# Nanobody mutations against a HigB family toxin

The target is a bacterial HigB family toxin of a type II toxin-antitoxin system.

Target sequence: MHIISYKKIQEFCKKHAGASHSLQHWYRIVKHESFTTFADVKHLFPSADQVGNFVVFNIGGNKYRLIAFIRYPLKRLFIRHILTHDEYNREKWKEDLWFRSSNN

Starting nanobody (VHH), numbered sequentially along the chain: QVQLQESGGGLVQAGGSLRLSCAASGSIISNYEMGWYRQAPGKQRELVAVIDGGDIKYADSVKGRFTISRDNAKNTVYLQMDSLRPEDTAVYYCNAFDYEIPPHDYWGQGTQVTVSS

Backbone model:
């Protein structure tokens, strides 16, 4: 996958050094993968979940969430948010205009 | 909001060629990831080809036979289909995908392509 962007990982790891190993591990896996559907994502990341337009990854067990938008045709993954568990549960990330449930 | 109209479908013999056109209105195609998808009877819709800027991808089943292109001046995307096979028979859909606000697919009505043996 083409990951947009690694800079969000770097910025989060400056604030949360404990996330570095788990985020680097996630990045290496996803960078070398070619997901064609969410089923492919779920196969490699069984705890991943589709929430509206976003895919939510568990990072470092239950400590962190990485929220991505995945565009499969050109194999692009956009990192929208990287959050602590508490930040994720506040649901402020749902105010992201990219978070839109589409039944069309 | 972009509106898409496909044309150029029809009946063709195996080994023949067709050129599909997708005329866009209401917005500029350079703002979108443009794509061709197809759906055969009883099958799921599948990617055929996609273009965004300098990035192009094809489904393995059409690679080397189909060519996606665009003409920004005519606001139109093309699919050149060469060496057509009976298994290429499907409804072909144009898609425009907007990354910006919010991420959204726009679909054409589709055009039928039928390849006879």
């Amino acid at each position: 996958m083409h990951i947009i962007s690694y800079k969000k990982i770097q910025e989060f790891c400056k604030k949360h050094a404990g996330a570095s190993h788990s985020l680097q591990h996630w990045y290496r896996i996803v960078k070398h993968e070619s997901f064609t559907t969410f089923a492919d994502v779920k196969h490699l990341f069984p705890s991943a979940d589709q929430v509206g337009n976003f895919v939510v990854f568990n990072i470092g067990g239950n400590k962190y969430r990485l929220i991505a938008f995945i565009r499969y045709p050109l194999k692009r993954l956009f990192i929208r948010h990287i959050l602590t568990h508490d930040e994720y549960n506040r649901e402020k990330w749902k105010e992201d205009l990219w978070f839109r449930s589409s039944n069309n | 909001q972009v509106q898409l109209q496909e044309s150029g479908g029809g009946l063709v013999q195996a080994g023949g060629s067709l050129r599909l056109s997708c005329a866009a209105s209401g917005s500029i195609i350079s703002n979108y990831e443009m794509g061709w998808y197809r759906q055969a009877p009883g099958k799921q819709r599948e990617l055929v080809a996609v273009i965004d800027g300098g990035d192009i991808k094809y489904a393995d089943s059409v690679k080397g036979r189909f060519t996606i292109s665009r003409d920004n001046a005519k606001n139109t995307v093309y699919l050149q289909m060469d060496s057509l096979r009976p298994e290429d028979t499907a409804v072909y859909y144009c898609n425009a995908f907007d990354y910006e606000i919010p991420p959204h697919d726009y679909w054409g009505q589709g055009t039928q392509v039928t390849v006879s043996s």

All structures and effects on binding described here are computed, not measured.

## Trial 1: V50Y

With V50Y in CDR2, the modelled interface deteriorates relative to the starting design, which remains the running best. Binder V50 rests against target P73 and L74, a nonpolar pair well matched to a small aliphatic side chain. The tyrosine variant cannot be placed reliably on the target, possibly because the ring does not fit the space that valine occupies.

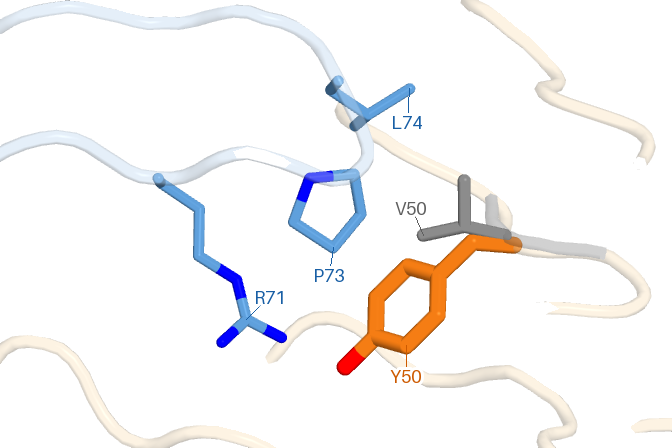
V50Y is laid onto the earlier design's pose, with the old side chain in gray, the new one in orange and target R71, P73 and L74 in blue. In every panel, a dashed line is a polar contact in that particular model; some don't hold up in repeat predictions, and the text doesn't count them.

## Trial 2: E100R

Predicted affinity increases with the CDR3 mutation E100R, which is carried forward. Neither the glutamate nor the arginine keeps a persistent contact with the target, so direct interactions do not explain the gain. The charge reversal may act through loop conformation or longer-range electrostatics.

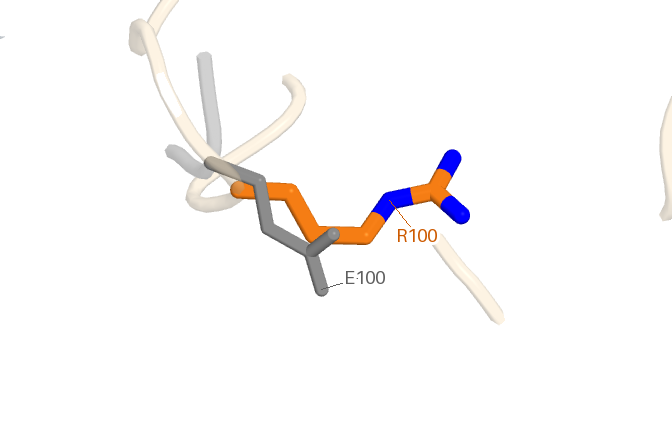
E100R is shown with no target residue near enough to be drawn.

## Trial 3: Y99F and D105Y

Combining Y99F and D105Y in CDR3 gives a poorer predicted binder than the running best. Binder Y99 lies against target R71, R76 and F78 and hydrogen bonds to R76, while binder D105 forms a salt bridge with R71. The mutations remove both the hydroxyl and the carboxylate, and no dependable binding geometry emerges. Either loss, or the added bulk at position 105, could be responsible.

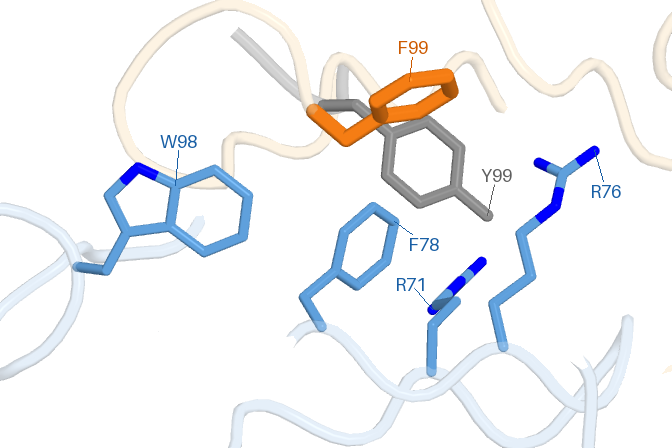
Y99F is shown with target R71, R76, F78 and W98.

## Trial 4: D55L and Y99P

D55L in CDR2 and Y99P in CDR3 together leave predicted affinity about the same, and neither is kept. Binder L55 retains the contact with target L74 but gives up the salt bridge to R76. Binder P99 loses the tyrosine's contacts and only grazes target W98. Elsewhere, binder N95 gains a hydrogen bond to target R71. That bond or a stiffer loop might compensate, but the contacts do not fully explain why the losses cost so little.

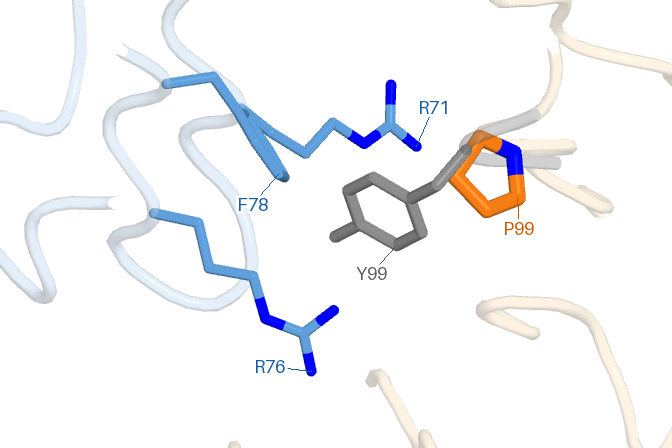
Y99P is shown with target R71, R76 and F78.

## Trial 5: E33Q

The CDR1 mutation E33Q makes predicted affinity decrease sharply. Binder E33 sits against target R71 and L74 and forms a salt bridge with the arginine, whereas the glutamine variant has no reliable placement. Because glutamine is nearly the same size but neutral, the negative charge is probably what matters here.

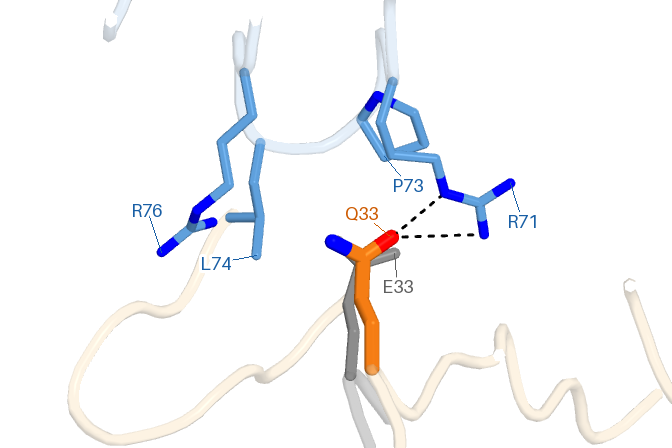
E33Q is shown with target R71, P73, L74 and R76.

## Trial 6: K57R

With K57R in CDR2, the modelled interface improves, and the mutation joins E100R in the running best. The lysine leans on target L74. The arginine instead lies against target P73 and K75 and hydrogen bonds to the P73 backbone. Its longer reach and flat guanidinium group plausibly provide enough to outweigh the nearby positive charge of K75.

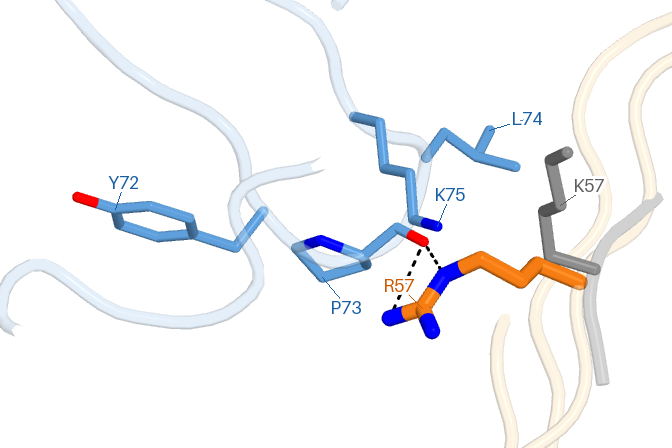
K57R is shown with target Y72, P73, L74 and K75.

## Trial 7: V50T and F97D

The variant carrying V50T in CDR2 and F97D in CDR3 is a far poorer predicted binder. In the running best, binder V50 covers target P73 and L74, and binder F97 lies against target F69 and R71. Both mutations put polar groups in place of nonpolar packing surface, and the complex loses a well-defined arrangement. Their separate contributions cannot be told apart.

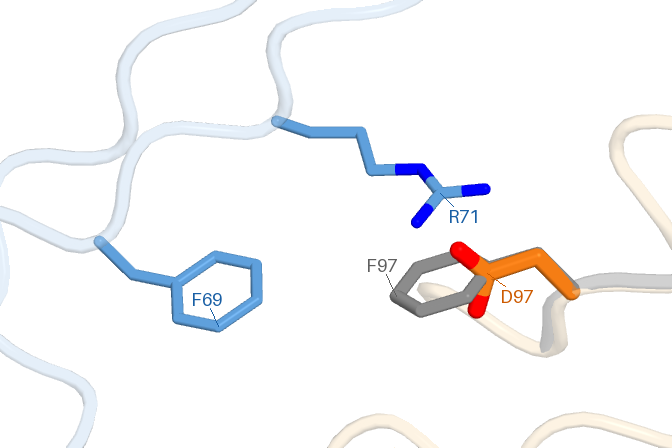
F97D is laid onto the earlier design's pose beside target F69 and R71.

## Trial 8: F97E

F97E alone causes a large decrease in predicted affinity. Glutamate could in principle pair with target R71, yet no convincing bound orientation results. The phenyl ring's contact with target F69 and R71 appears to be worth much more at this position than another negative charge.

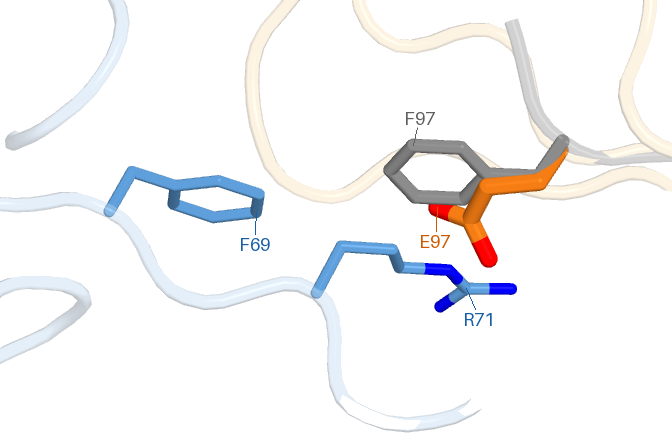
F97E is laid onto the earlier design's pose beside target F69 and R71.

## Trial 9: V50L

With V50L, the modelled interface deteriorates severely. Leucine preserves the hydrophobic character that suits target P73 and L74, but the variant's position on the target becomes uncertain. Together with V50Y, this suggests a site sensitive to side-chain shape, where nonpolar surface alone is insufficient.

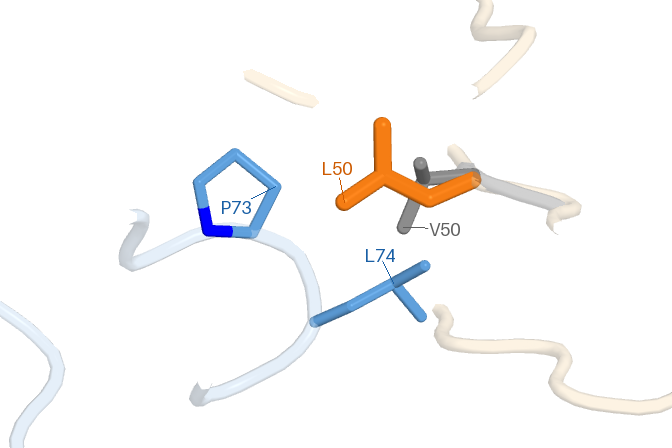
V50L is superimposed on the earlier design's pose with target P73 and L74.

## Trial 10: V50T and F97Y

Predicted affinity decreases steeply when V50T is paired with F97Y. Each mutation roughly preserves shape while introducing a hydroxyl, one where valine meets target P73 and L74, the other where phenylalanine meets target F69 and R71. No trustworthy complex is obtained. Burying an unpaired hydroxyl could be costly at either site, and the trial does not distinguish them.

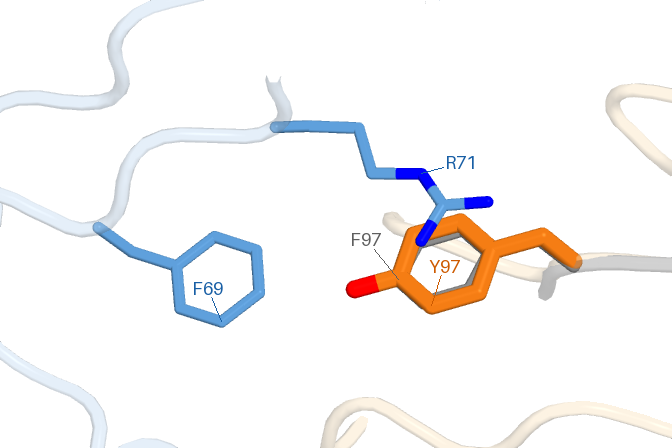
F97Y is superimposed on the earlier design's pose with target F69 and R71.

## Trial 11: R57I and P103G

R57I in CDR2 and P103G in CDR3 yield a much poorer predicted binder. Isoleucine cannot reproduce the arginine's hydrogen bond to the backbone of target P73. Glycine removes the proline ring that rests on target W98 and probably loosens the loop. The variant has no clear binding mode, and either mutation could account for this.

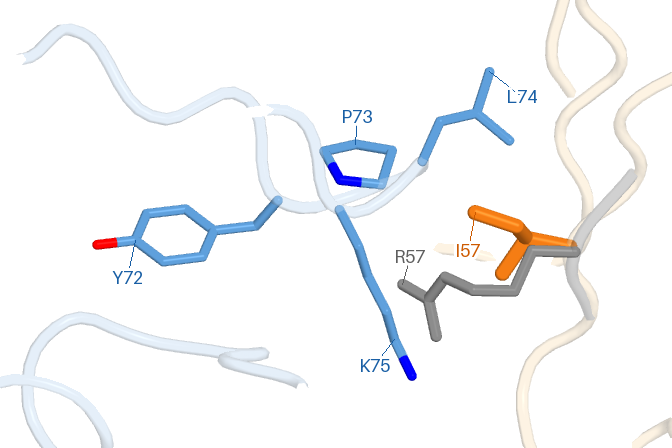
R57I is laid onto the earlier design's pose beside target Y72, P73, L74 and K75.

## Trial 12: E33Y

On introducing E33Y, the modelled interface deteriorates greatly. Tyrosine might offer packing surface to target R71 and L74, but it cannot replace the salt bridge, and the variant is not placed with any certainty. As with E33Q, the result points to a need for a carboxylate at binder position 33.

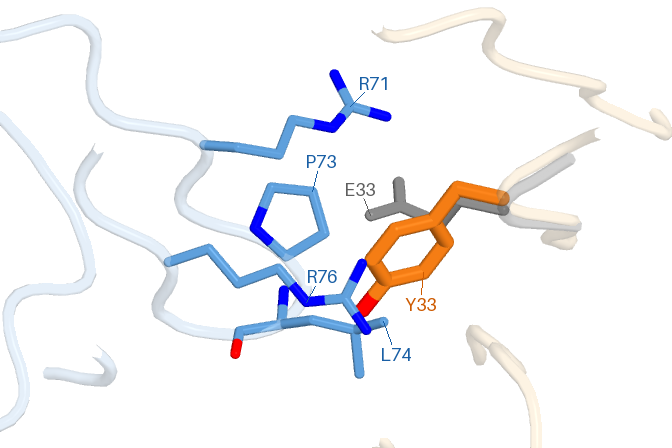
E33Y is laid onto the earlier design's pose beside target R71, P73, L74 and R76.

## Trial 13: I101P and D105E

The CDR3 pair I101P and D105E gives a better predicted binder, and both enter the running best. Binder P101 keeps the isoleucine's contacts with L97 and W98 in a target helix. Binder D105 has only marginal contact with target R71 in the preceding design, whereas the longer E105 forms a salt bridge with it.

Meanwhile, binder Y37 loses a hydrogen bond to target R71, and binder R57 and P102 no longer pack against target P73 and L97, respectively. Better charge pairing and a more rigid loop may outweigh these losses, although neither mutation can be credited alone.

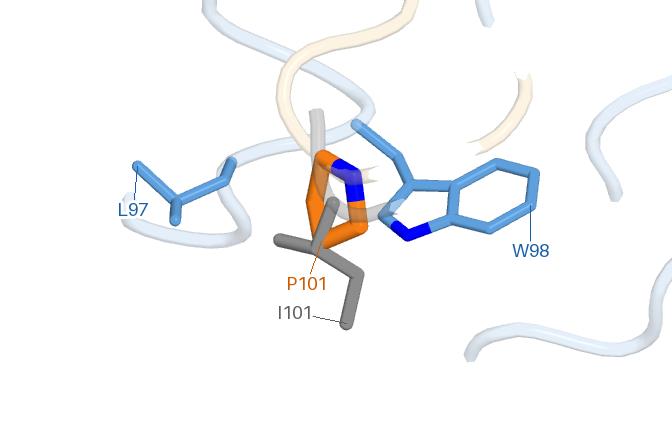
I101P is shown with target L97 and W98.

## Trial 14: I28D and Y99A

With I28D in CDR1 and Y99A in CDR3, predicted affinity decreases greatly. Binder position 28 has no lasting target contact in either form. Binder A99 loses the tyrosine's packing against target R71 and F78 and its hydrogen bond to R76, merely brushing F78 and W98. A new contact between binder P103 and target S101 evidently does not compensate. The contacts implicate Y99A, though this trial does not isolate it.

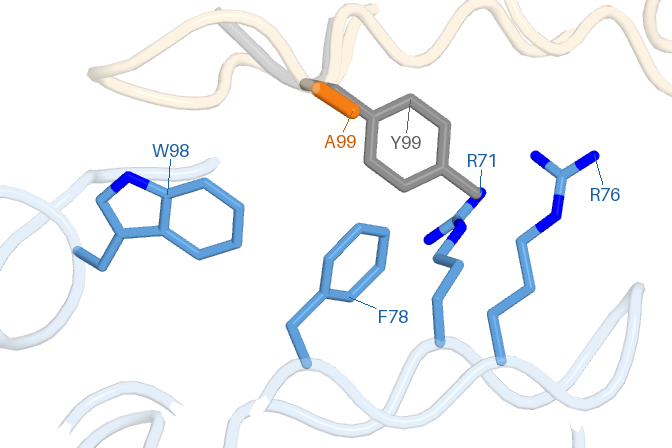
Y99A is shown with target R71, R76, F78 and W98.

## Trial 15: V50I

The V50I variant is a poorer predicted binder than the running best. Isoleucine keeps valine's β-branching and still meets target P73 and L74, so no lost contact explains the result. Its extra carbon may disturb a close fit, consistent with the shape sensitivity inferred from leucine and tyrosine.

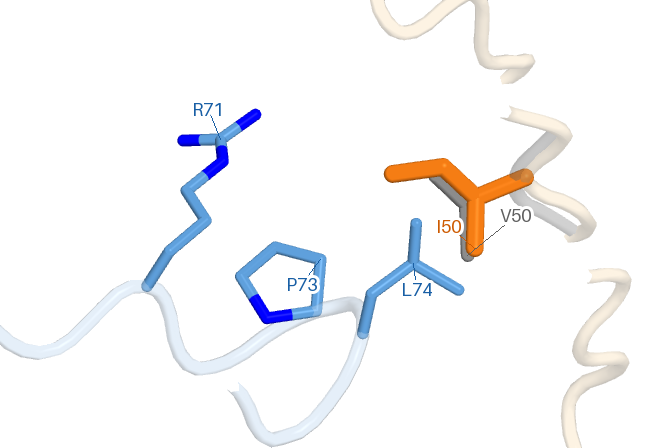
V50I is shown with target R71, P73 and L74.

## Trial 16: Y99A

With Y99A on its own, the modelled interface deteriorates sharply. Packing against target R71 and F78 and the hydrogen bond to R76 give way to a glancing contact with W98. This mutation is therefore sufficient for a large loss like that in trial 14, probably because a methyl group cannot cover the surface that tyrosine spans.

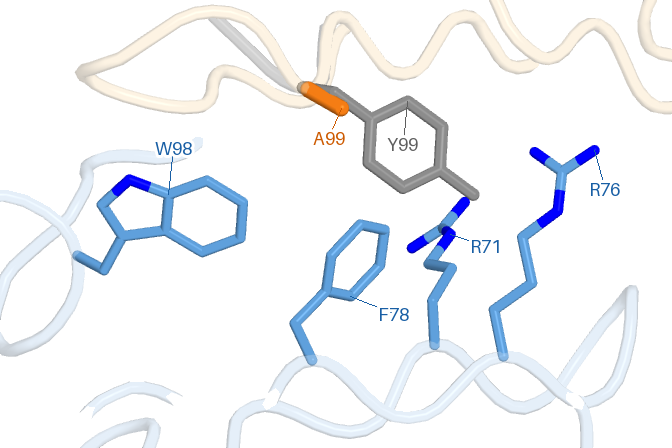
Y99A is shown beside target R71, R76, F78 and W98.

## Trial 17: I28D and D55V

Predicted affinity is essentially unchanged by I28D with D55V, and the running best stays as it is. Binder position 28 again makes no stable target contact. Binder V55 loses the salt bridge to target R76 and only skims L74, while binder P102 regains contact with target L97. As in trial 4, the D55 salt bridge appears dispensable, perhaps because binder D52 also pairs with target R76.

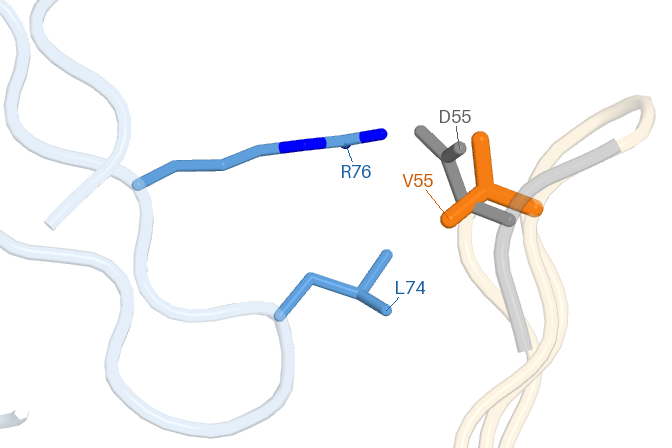
D55V is shown with target L74 and R76.

## Trial 18: D98I

D98I in CDR3 decreases predicted affinity. Neither side chain consistently touches the target. Binder Y99 gains contacts with target F69 and W98, and binder P103 with target F69, so the contact changes do not explain the decline. The aspartate may help shape the loop or be better suited to solvent exposure.

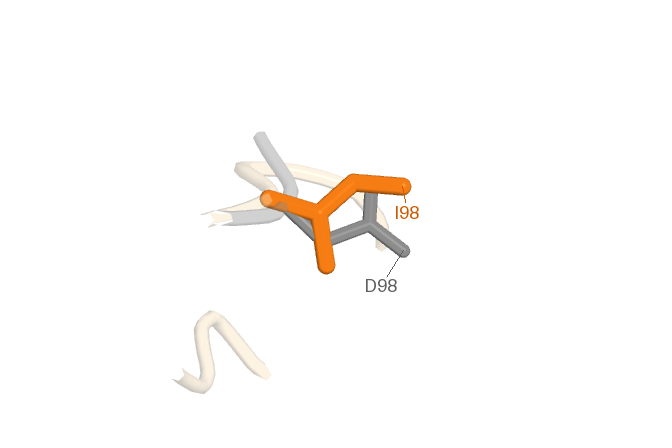
D98I is shown with no target residue near enough to be drawn.

## Trial 19: Y99N

Y99N produces a far poorer predicted binder. Asparagine still reaches target F78 but loses the packing against R71 and the hydrogen bond to R76. A short polar side chain seems unable to stand in for tyrosine. The tolerance of proline in trial 4 may reflect a separate backbone effect or the different sequence context.

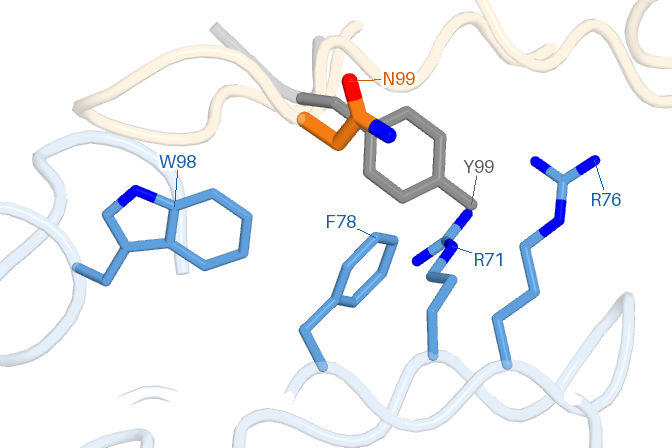
Y99N is shown with target R71, R76, F78 and W98.

## Final design

The best design overall comes from trial 13 and carries K57R, E100R, I101P and D105E. It is a far better predicted binder than the starting nanobody, and its interface is modelled with confidence.

Final sequence: QVQLQESGGGLVQAGGSLRLSCAASGSIISNYEMGWYRQAPGKQRELVAVIDGGDIRYADSVKGRFTISRDNAKNTVYLQMDSLRPEDTAVYYCNAFDYRPPPHEYWGQGTQVTVSS

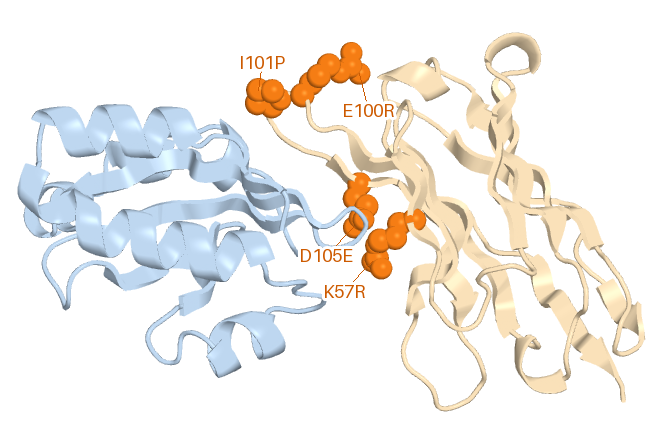
The final complex is shown with the target in pale blue, the binder in pale orange and the side chains that differ from the start as orange spheres.

## What this target wants from a binder

The predictions favor acidic and aromatic side chains around target R71 and R76. Binder E33 and E105 form salt bridges with R71, supported by a hydrogen bond from binder N95, while binder D52 and D55 pair with R76. The charge at position 33 appears critical, whereas that at 55 seems replaceable. Binder F97 lays a ring against target F69 and R71, and binder Y99 spans target R71 and F78 while hydrogen bonding to R76.

At the target's P73–L74 loop, the models favor a compact valine at binder position 50, alongside framework L47, and an arginine at 57 that reaches the target backbone. Binder P101 and P103 supply nonpolar contact with the target helix around W98. Arginine over glutamate at binder position 100 and aspartate over isoleucine at 98 are also preferred, for reasons the contacts do not reveal.

The predictions argue against neutralizing binder E33, enlarging V50, making F97 acidic or shortening Y99 to alanine or asparagine. Threonine at 50, tyrosine at 97 or 105, phenylalanine at 99, isoleucine at 57 and glycine at 103 occur only in unfavorable pairs, so their individual costs remain uncertain.